The target was the pyruvoyl-dependent arginine decarboxylase AaxB from Nocardioides.

Target sequence: MSPHDDAPTTPSGGGAPLVISVRSATGTGQTPLSAFDDALHAAGVGDLNLIPLSSVVPPSAEIRRGDHSPFPATHGDRLYCVLSVAHAELRGASAWAGIGWTHGGEKGGYFVEHHGGSSESVQELIRLTLTDMAERRGIPVGEIHQEIVGVHCDDLPVCAVVVAAYEARGWGAAW

Starting minibinder sequence: SYQEYMEKGKKYAREYKAENGLPASDDDTGGLSEDDFDQIVSVVINRPELSEEEQKELYYEFFKLVLN

Modelled complex:
């Protein structure tokens, strides 16, 4: 399939708007990498190649939460996303991942991703970052939304992830 | 607050290094990565039943493991 003929899961300019699926999950494993893989599978994006974006929300995009079903894609597809990852390996430690966003409707918006050792820290970093970005652009910050998940390490490595999944693309003739 | 635990952890890391003859570092976290330091702070936050002295000893146990 040529680059011009790829059939992405996202809408075109004349069709349905882009839907960005925000998902959160945790995982555990024998290594940090396998804990991360476990978390991605629980979030429904485990078999995909994640391609991080610079976190801009396109105009008129719809942001949805709460869907953990497998993202509509084929094993090995490229998933364009915003990703927050937190790991913990020390017994008694916690890992918290979060994505925050504002959305100005037709004007679009921004995601910001943070992680840390407490929910409070991630919440504050999200608020601070979005507020600072808005100030630099001379716009009001608006309502701040966030998805935050945490996990406690008892014995094995653990991972928390939040994924804002935009679009999956195959490897045909296109990038 | 998380910030209060973080600031105490940074203070204790400096004190630990001074007390043990370790060179001072230019960073606030005693030479630990930010992610490693966040893990240690989260362990202490998860133990609110500990006194301040017990919390300091818990920080020191981790610093002994990772700075030595």
């Amino acid at each position: 399939m040529s680059p011009h003929d790829d059939a992405p899961t996202t809408p075109s300019g004349g069709g349905a708007p882009l839907v960005i699926s925000v998902r959160s999950a945790t995982g555990t494993g024998q290594t940090p990498l396998s804990a991360f893989d476990d978390a991605l599978h629980a979030a429904g994006v485990g078999d995909l190649n994640l391609i991080p974006l610079s976190s801009v929300v396109p105009p008129s995009a719809e942001i949805r939460r709460g869907d953990h079903s497998p993202f509509p894609a084929t094993h090995g597809d490229r998933l364009y996303c915003v990703l927050s990852v937190a790991h913990a390996e020390l017994r008694g430690a916690s890992a918290w991942a979060g994505i925050g966003w504002t959305h100005g409707g037709e004007k679009g918006g921004y995601f910001v991703e943070h992680h840390g050792g407490s929910s409070e820290s991630v919440q504050e970093l999200i608020r601070l970052t979005l507020t600072d970005m808005a100030e630099r652009r001379g716009i009001p910050v608006g309502e701040i939304h966030q998805e935050i998940v945490g996990v406690h390490c008892d014995d094995l490595p653990v991972c928390a992830v939040v994924v804002a999944a935009y679009e999956a693309r195959g490897w045909g003739a296109a990038w | 607050s998380y910030q209060e635990y973080m600031e105490k952890g940074k203070k204790y890391a400096r004190e630990y290094k001074a007390e043990n003859g370790l060179p001072a570092s230019d960073d606030d976290t005693g030479g630990l990565s930010e992610d490693d330091f966040d893990q240690i702070v989260s362990v202490v936050i998860n133990r609110p039943e500990l006194s301040e002295e017990e919390q300091k000893e818990l920080y020191y146990e981790f610093f002994k493991l990772v700075l030595n």

All structures and binding outcomes described here were computational predictions, and none was measured experimentally.

## Variant 1: D36→L

D36→L, in the binder's second helix, was predicted to be harmless. The aspartate had no consistent contact with the target, and the leucine only grazed target L90. So little contact probably buried too little hydrophobic surface to matter. The starting design remained the parent sequence, the best so far and the basis for the next variant.

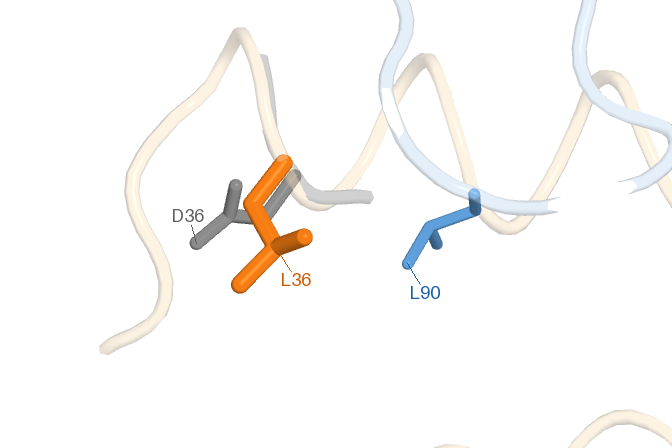
D36→L beside target L90, with the old side chain in gray, the new one in orange and the target in blue. Dashes in these pictures mark polar contacts in a single prediction; the discussion ignores those that don't recur across predictions.

## Variant 2: S42→F

S42→F, also in helix 2, was expected to hurt badly. The serine had hydrogen-bonded to the backbone of target S94 and rested against S94 and G117. With phenylalanine, the binder could not be placed reliably on the target. A site this close to the target's main chain probably had no room for a ring, and the hydroxyl was lost as well.

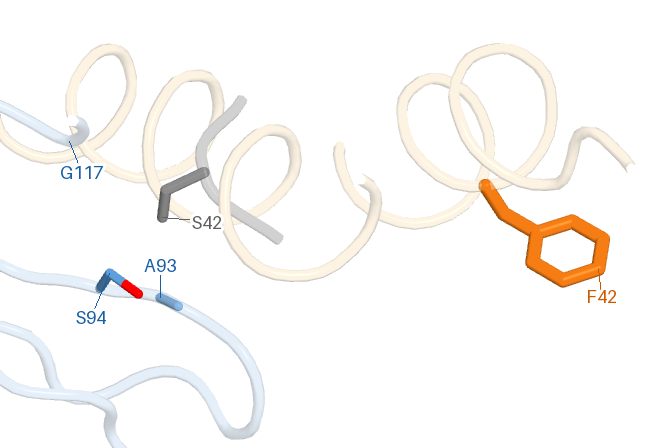
S42→F overlaid on the parent's pose, with target A93, S94 and G117.

## Variant 3: V43→N

One residue along, V43→N was predicted to be very harmful. Valine had lain against target G92 and A93, whereas the variant had no convincing bound arrangement. Glycine and alanine offer no polar side chains, so an amide there may have given up water without finding a partner.

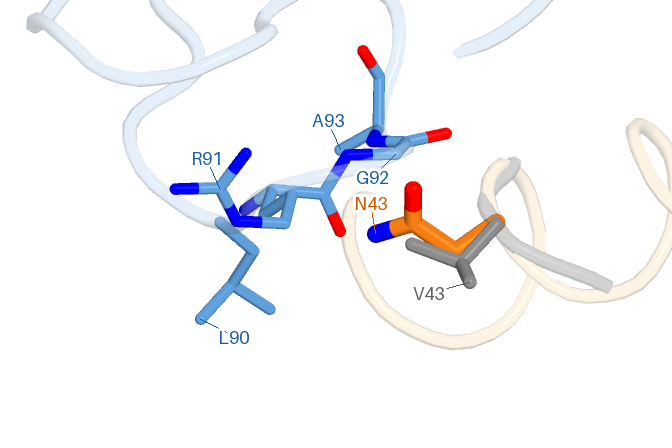
V43→N superimposed on the parent's pose, with target L90, R91, G92 and A93.

## Variant 4: Q39→K

The helix 2 mutation Q39→K was expected to hurt severely. Glutamine had nestled among target A88, L90 and A93 while hydrogen-bonding to the backbone of E89 and L90. No dependable complex emerged with lysine. An amide can both donate and accept hydrogen bonds, and a charged amine that only donates probably could not replace it.

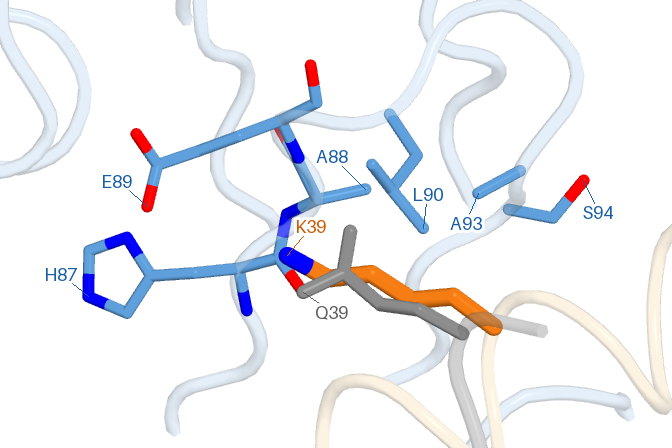
Q39→K overlaid on the parent's pose, with target residues including A88, E89, L90 and A93.

## Variant 5: D38→E

D38→E, in helix 2, was predicted to be neutral. Aspartate had skimmed target G116 and G117, and the longer glutamate added only a glancing contact with H115. The charge was preserved and no firm interaction appeared, so the parent sequence kept D38.

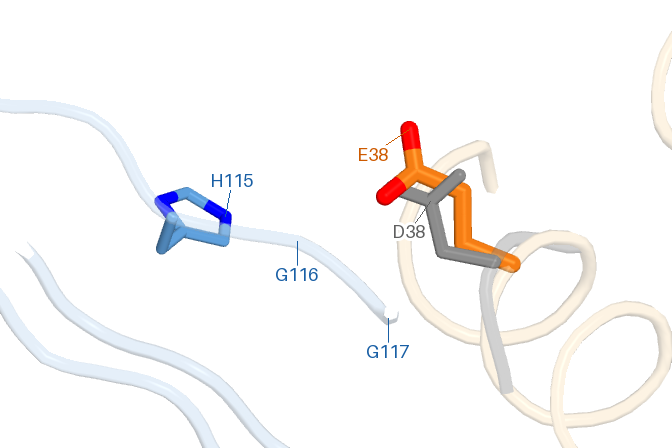
D38→E near target H115, G116 and G117.

## Variant 6: I45→Y

I45→Y, farther along helix 2, was predicted to be very helpful. Isoleucine had made no lasting target contact, but tyrosine lay against target S118 and hydrogen-bonded to E120. Its long ring and terminal hydroxyl apparently suited a polar patch that isoleucine could not engage.

Binder D38 also settled against target G116 and bonded to the backbone of G117. Binder S42 stopped packing against target S94 but kept its hydrogen bond. This variant became the parent sequence.

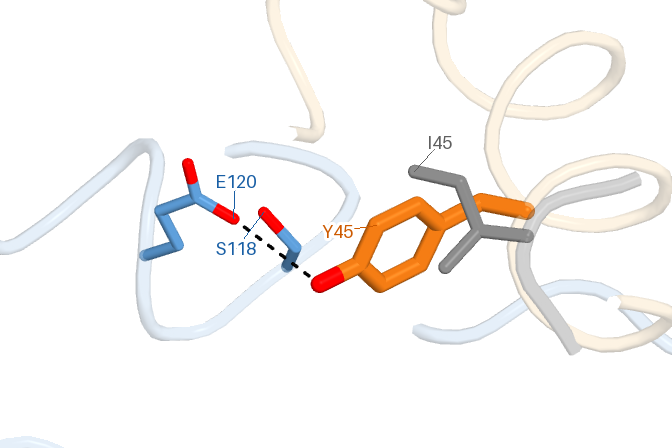
I45→Y with target S118 and E120.

## Variant 7: V43→L

On the new parent sequence, V43→L was expected to hurt. Leucine covered target G92 and A93 as valine had, and binder S42 even gained a hydrogen bond to the backbone of target G117. The contacts did not explain the decline. Together with the asparagine result, it suggested that both valine's compact shape and its nonpolar character mattered.

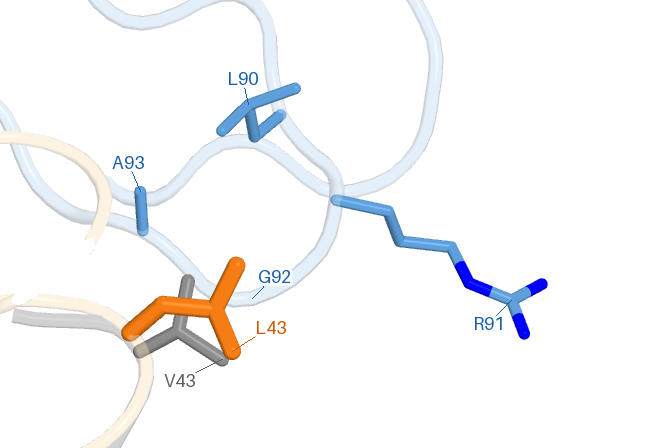
V43→L beside target L90, R91, G92 and A93.

## Variant 8: Q39→I

Q39→I was predicted to be highly harmful. Glutamine's fit against target A88, L90 and A93 gave way to an uncertain binding mode. Isoleucine offered hydrophobic surface, but its side chain could not bond to the backbone of target E89 and L90. Since lysine had also fared poorly, the neutral amide seemed to be the important feature.

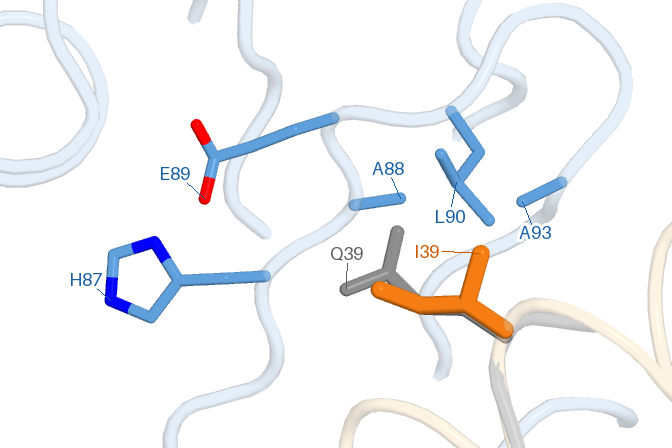
Q39→I placed on the parent's pose, with target H87, A88, E89, L90 and A93.

## Variant 9: I40→T

The helix 2 mutation I40→T was predicted to be harmful. Both side chains merely brushed target L90, and the changes appeared elsewhere. Binder D35 lost its hydrogen bond to target H115, while binder D38 and Q39 lost their packing against target G116 and A88, respectively.

New contacts from binder S42 to target A93 and G117, and from binder V43 to target L90, did not compensate. The smaller, more polar threonine may have altered how the helix was seated.

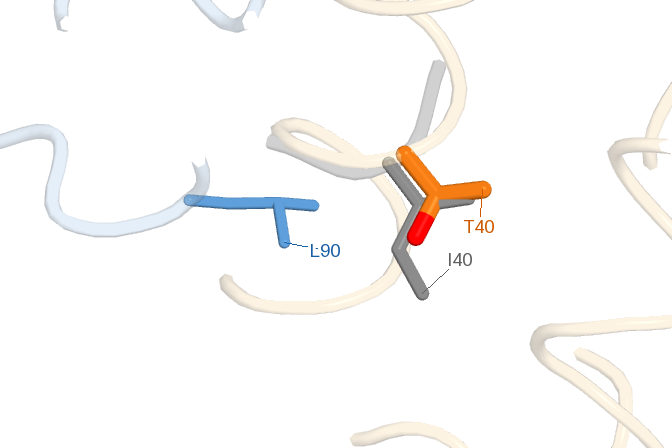
I40→T near target L90.

## Variant 10: F62→Y

In helix 3, F62→Y was expected to help. Phenylalanine had leaned on target L90, and tyrosine preserved that contact while adding a hydrogen bond to the backbone of R91. Binder V66 also came to rest against target L90. The hydroxyl probably supplied a polar anchor without sacrificing the ring's fit. The mutation joined I45→Y in the parent sequence.

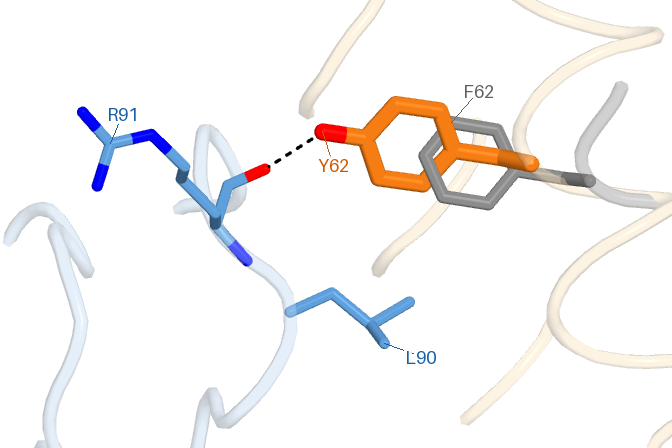
F62→Y with target L90 and R91.

## Variant 11: Y2→N

Y2→N, in helix 1, was expected to hurt greatly. Tyrosine had spread across target G117, S118 and S121, with its own backbone hydrogen-bonded to E120. With asparagine, the binder's placement became unreliable. Asparagine has the same backbone groups, so loss of the broad aromatic surface was the likelier cause.

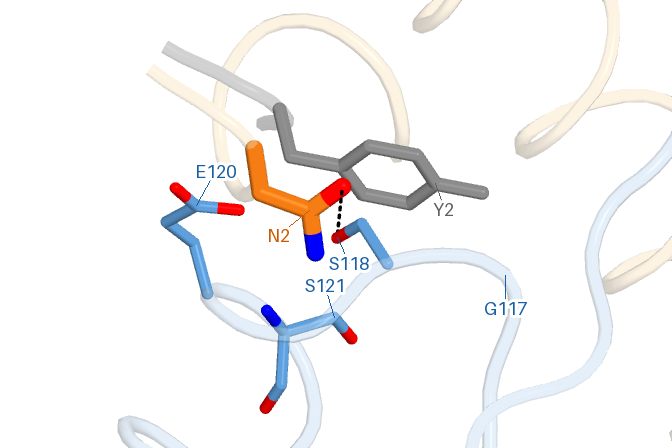
Y2→N superimposed on the parent's pose, with target G117, S118, E120 and S121.

## Variant 12: E61→D

E61→D, in helix 3, was predicted to be harmless. Although next to binder Y62, neither residue engaged the target consistently. Shortening this side chain while keeping its charge brought no advantage, and the parent sequence retained E61.

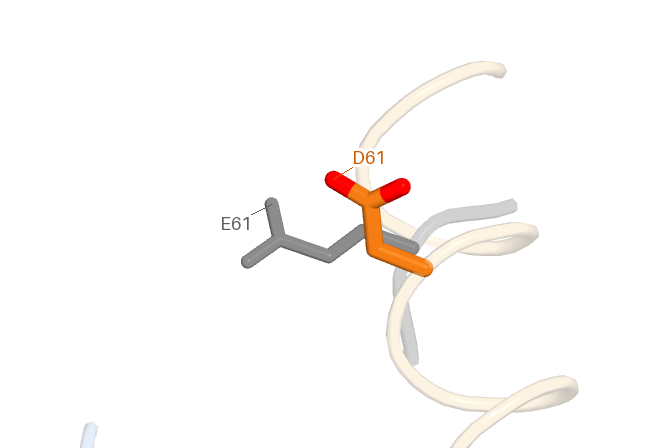
E61→D, with no target residue close enough to show.

## Variant 13: Y45→K

Y45→K was predicted to be harmful. Lysine still rested against target S118 but lacked tyrosine's hydrogen bond to E120. Binder D38 also lost its bond to the backbone of target G117, although binder S42 regained packing against target S94. An opposite charge near target E120 did not produce a salt bridge, perhaps because flexible lysine positioned its tip less well than the rigid ring did.

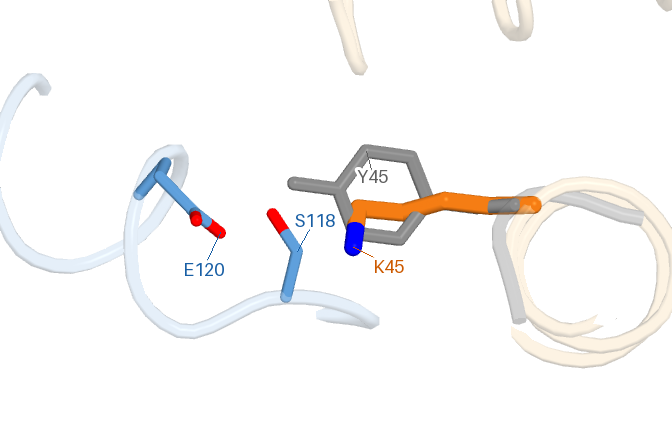
Y45→K beside target S118 and E120.

## Variant 14: I40→M

I40→M was expected to hurt substantially. Methionine, like isoleucine, made only marginal contact with target L90. However, binder Y62 lost its bond to the backbone of target R91, and binder V66 no longer packed against target L90. As with threonine, the losses appeared at other positions, suggesting that isoleucine's shape helped hold the binder's contact residues in place.

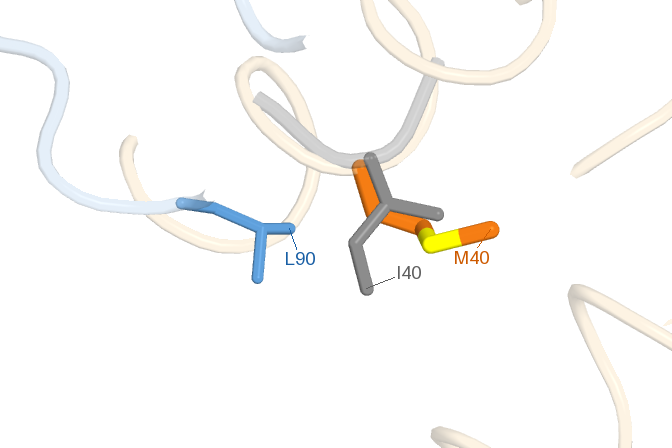
I40→M near target L90.

## Variant 15: Y2→H

The mutation Y2→H was predicted to be harmful. Histidine kept tyrosine's contacts, and added packing against target E120 and a hydrogen bond to S118. Elsewhere, binder D38 lost its hold on target G116 and G117, as did binder V66 on target L90. The smaller ring seemed a better substitute than asparagine, but richer local contacts did not mean a better interface overall.

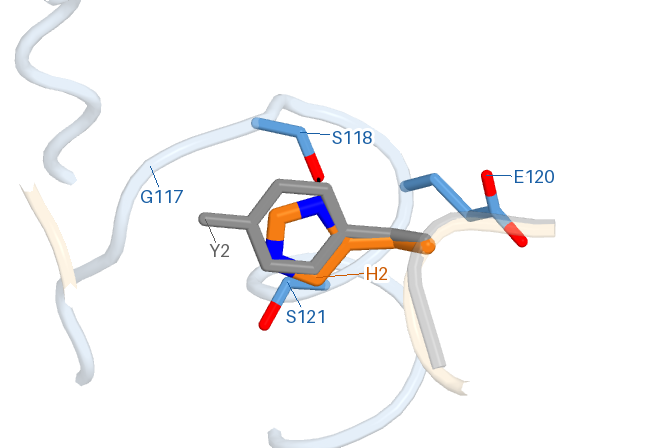
Y2→H with target G117, S118, E120 and S121.

## Variant 16: D38→R

D38→R was expected to hurt badly. In this parent sequence, aspartate sat against target G116 and bonded to the backbone of G117, whereas arginine only grazed H115. Hydrogen bonds from binder D35 to target H115 and from binder Y62 to target R91 disappeared too.

Binder S42 traded packing against target G117 for A93, and binder V43 picked up target L90. Unlike glutamate, which had been tolerated earlier, the bulky, positive arginine probably shifted the binder across the site.

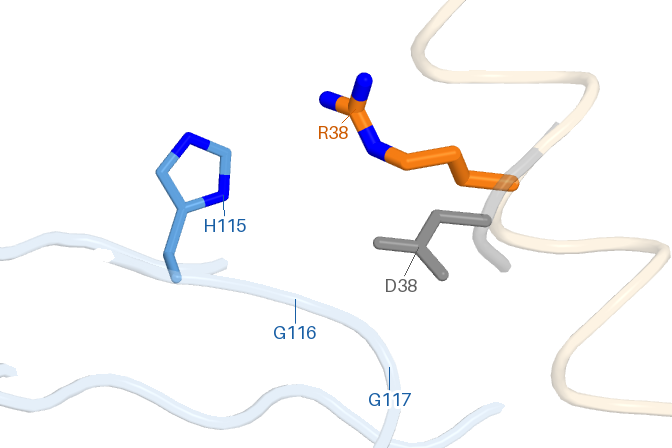
D38→R near target H115, G116 and G117.

## The resulting design

The best design carried I45→Y/F62→Y. It was predicted to bind far better than the starting sequence, and its interface was modelled with confidence.

Final sequence: SYQEYMEKGKKYAREYKAENGLPASDDDTGGLSEDDFDQIVSVVYNRPELSEEEQKELYYEYFKLVLN

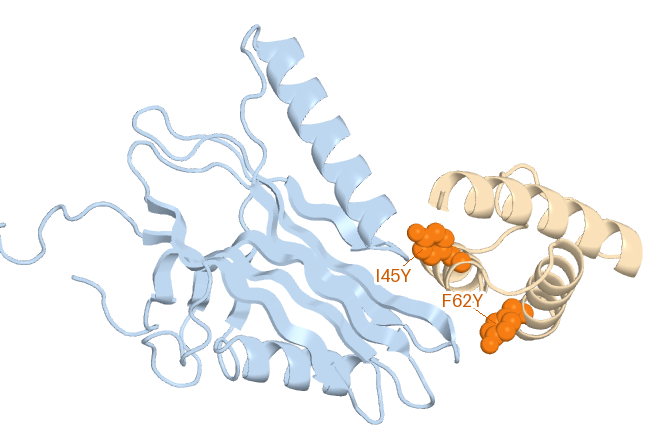
The final complex, with the target in pale blue, the binder in pale orange and the side chains from I45→Y/F62→Y as orange spheres.

## What the predictions favored

The predictions favored a helix whose polar side chains met the target's backbone. Binder Q39 supplied an amide for target E89 and L90, binder S42 a small hydroxyl for target S94, and binder D38 an acid for target G117. Compact, nonpolar V43 on the binder covered target G92 and A93. Binder D35 bonded to target H115, and binder N46 to target G92 and S94, though neither position was varied.

Around this core, tyrosine was preferred at binder positions 2, 45 and 62. Y2 and Y45 engaged the target around S118 and E120, while Y62 bonded to the backbone of target R91 and shared target L90 with binder V66. Isoleucine was favored at binder position 40 despite its minimal target contact.

On the binder, the predictions argued against bulk at 42, a polar or larger residue at 43, loss of the amide at 39, a smaller side chain at 2, and positive residues at 38 or 45.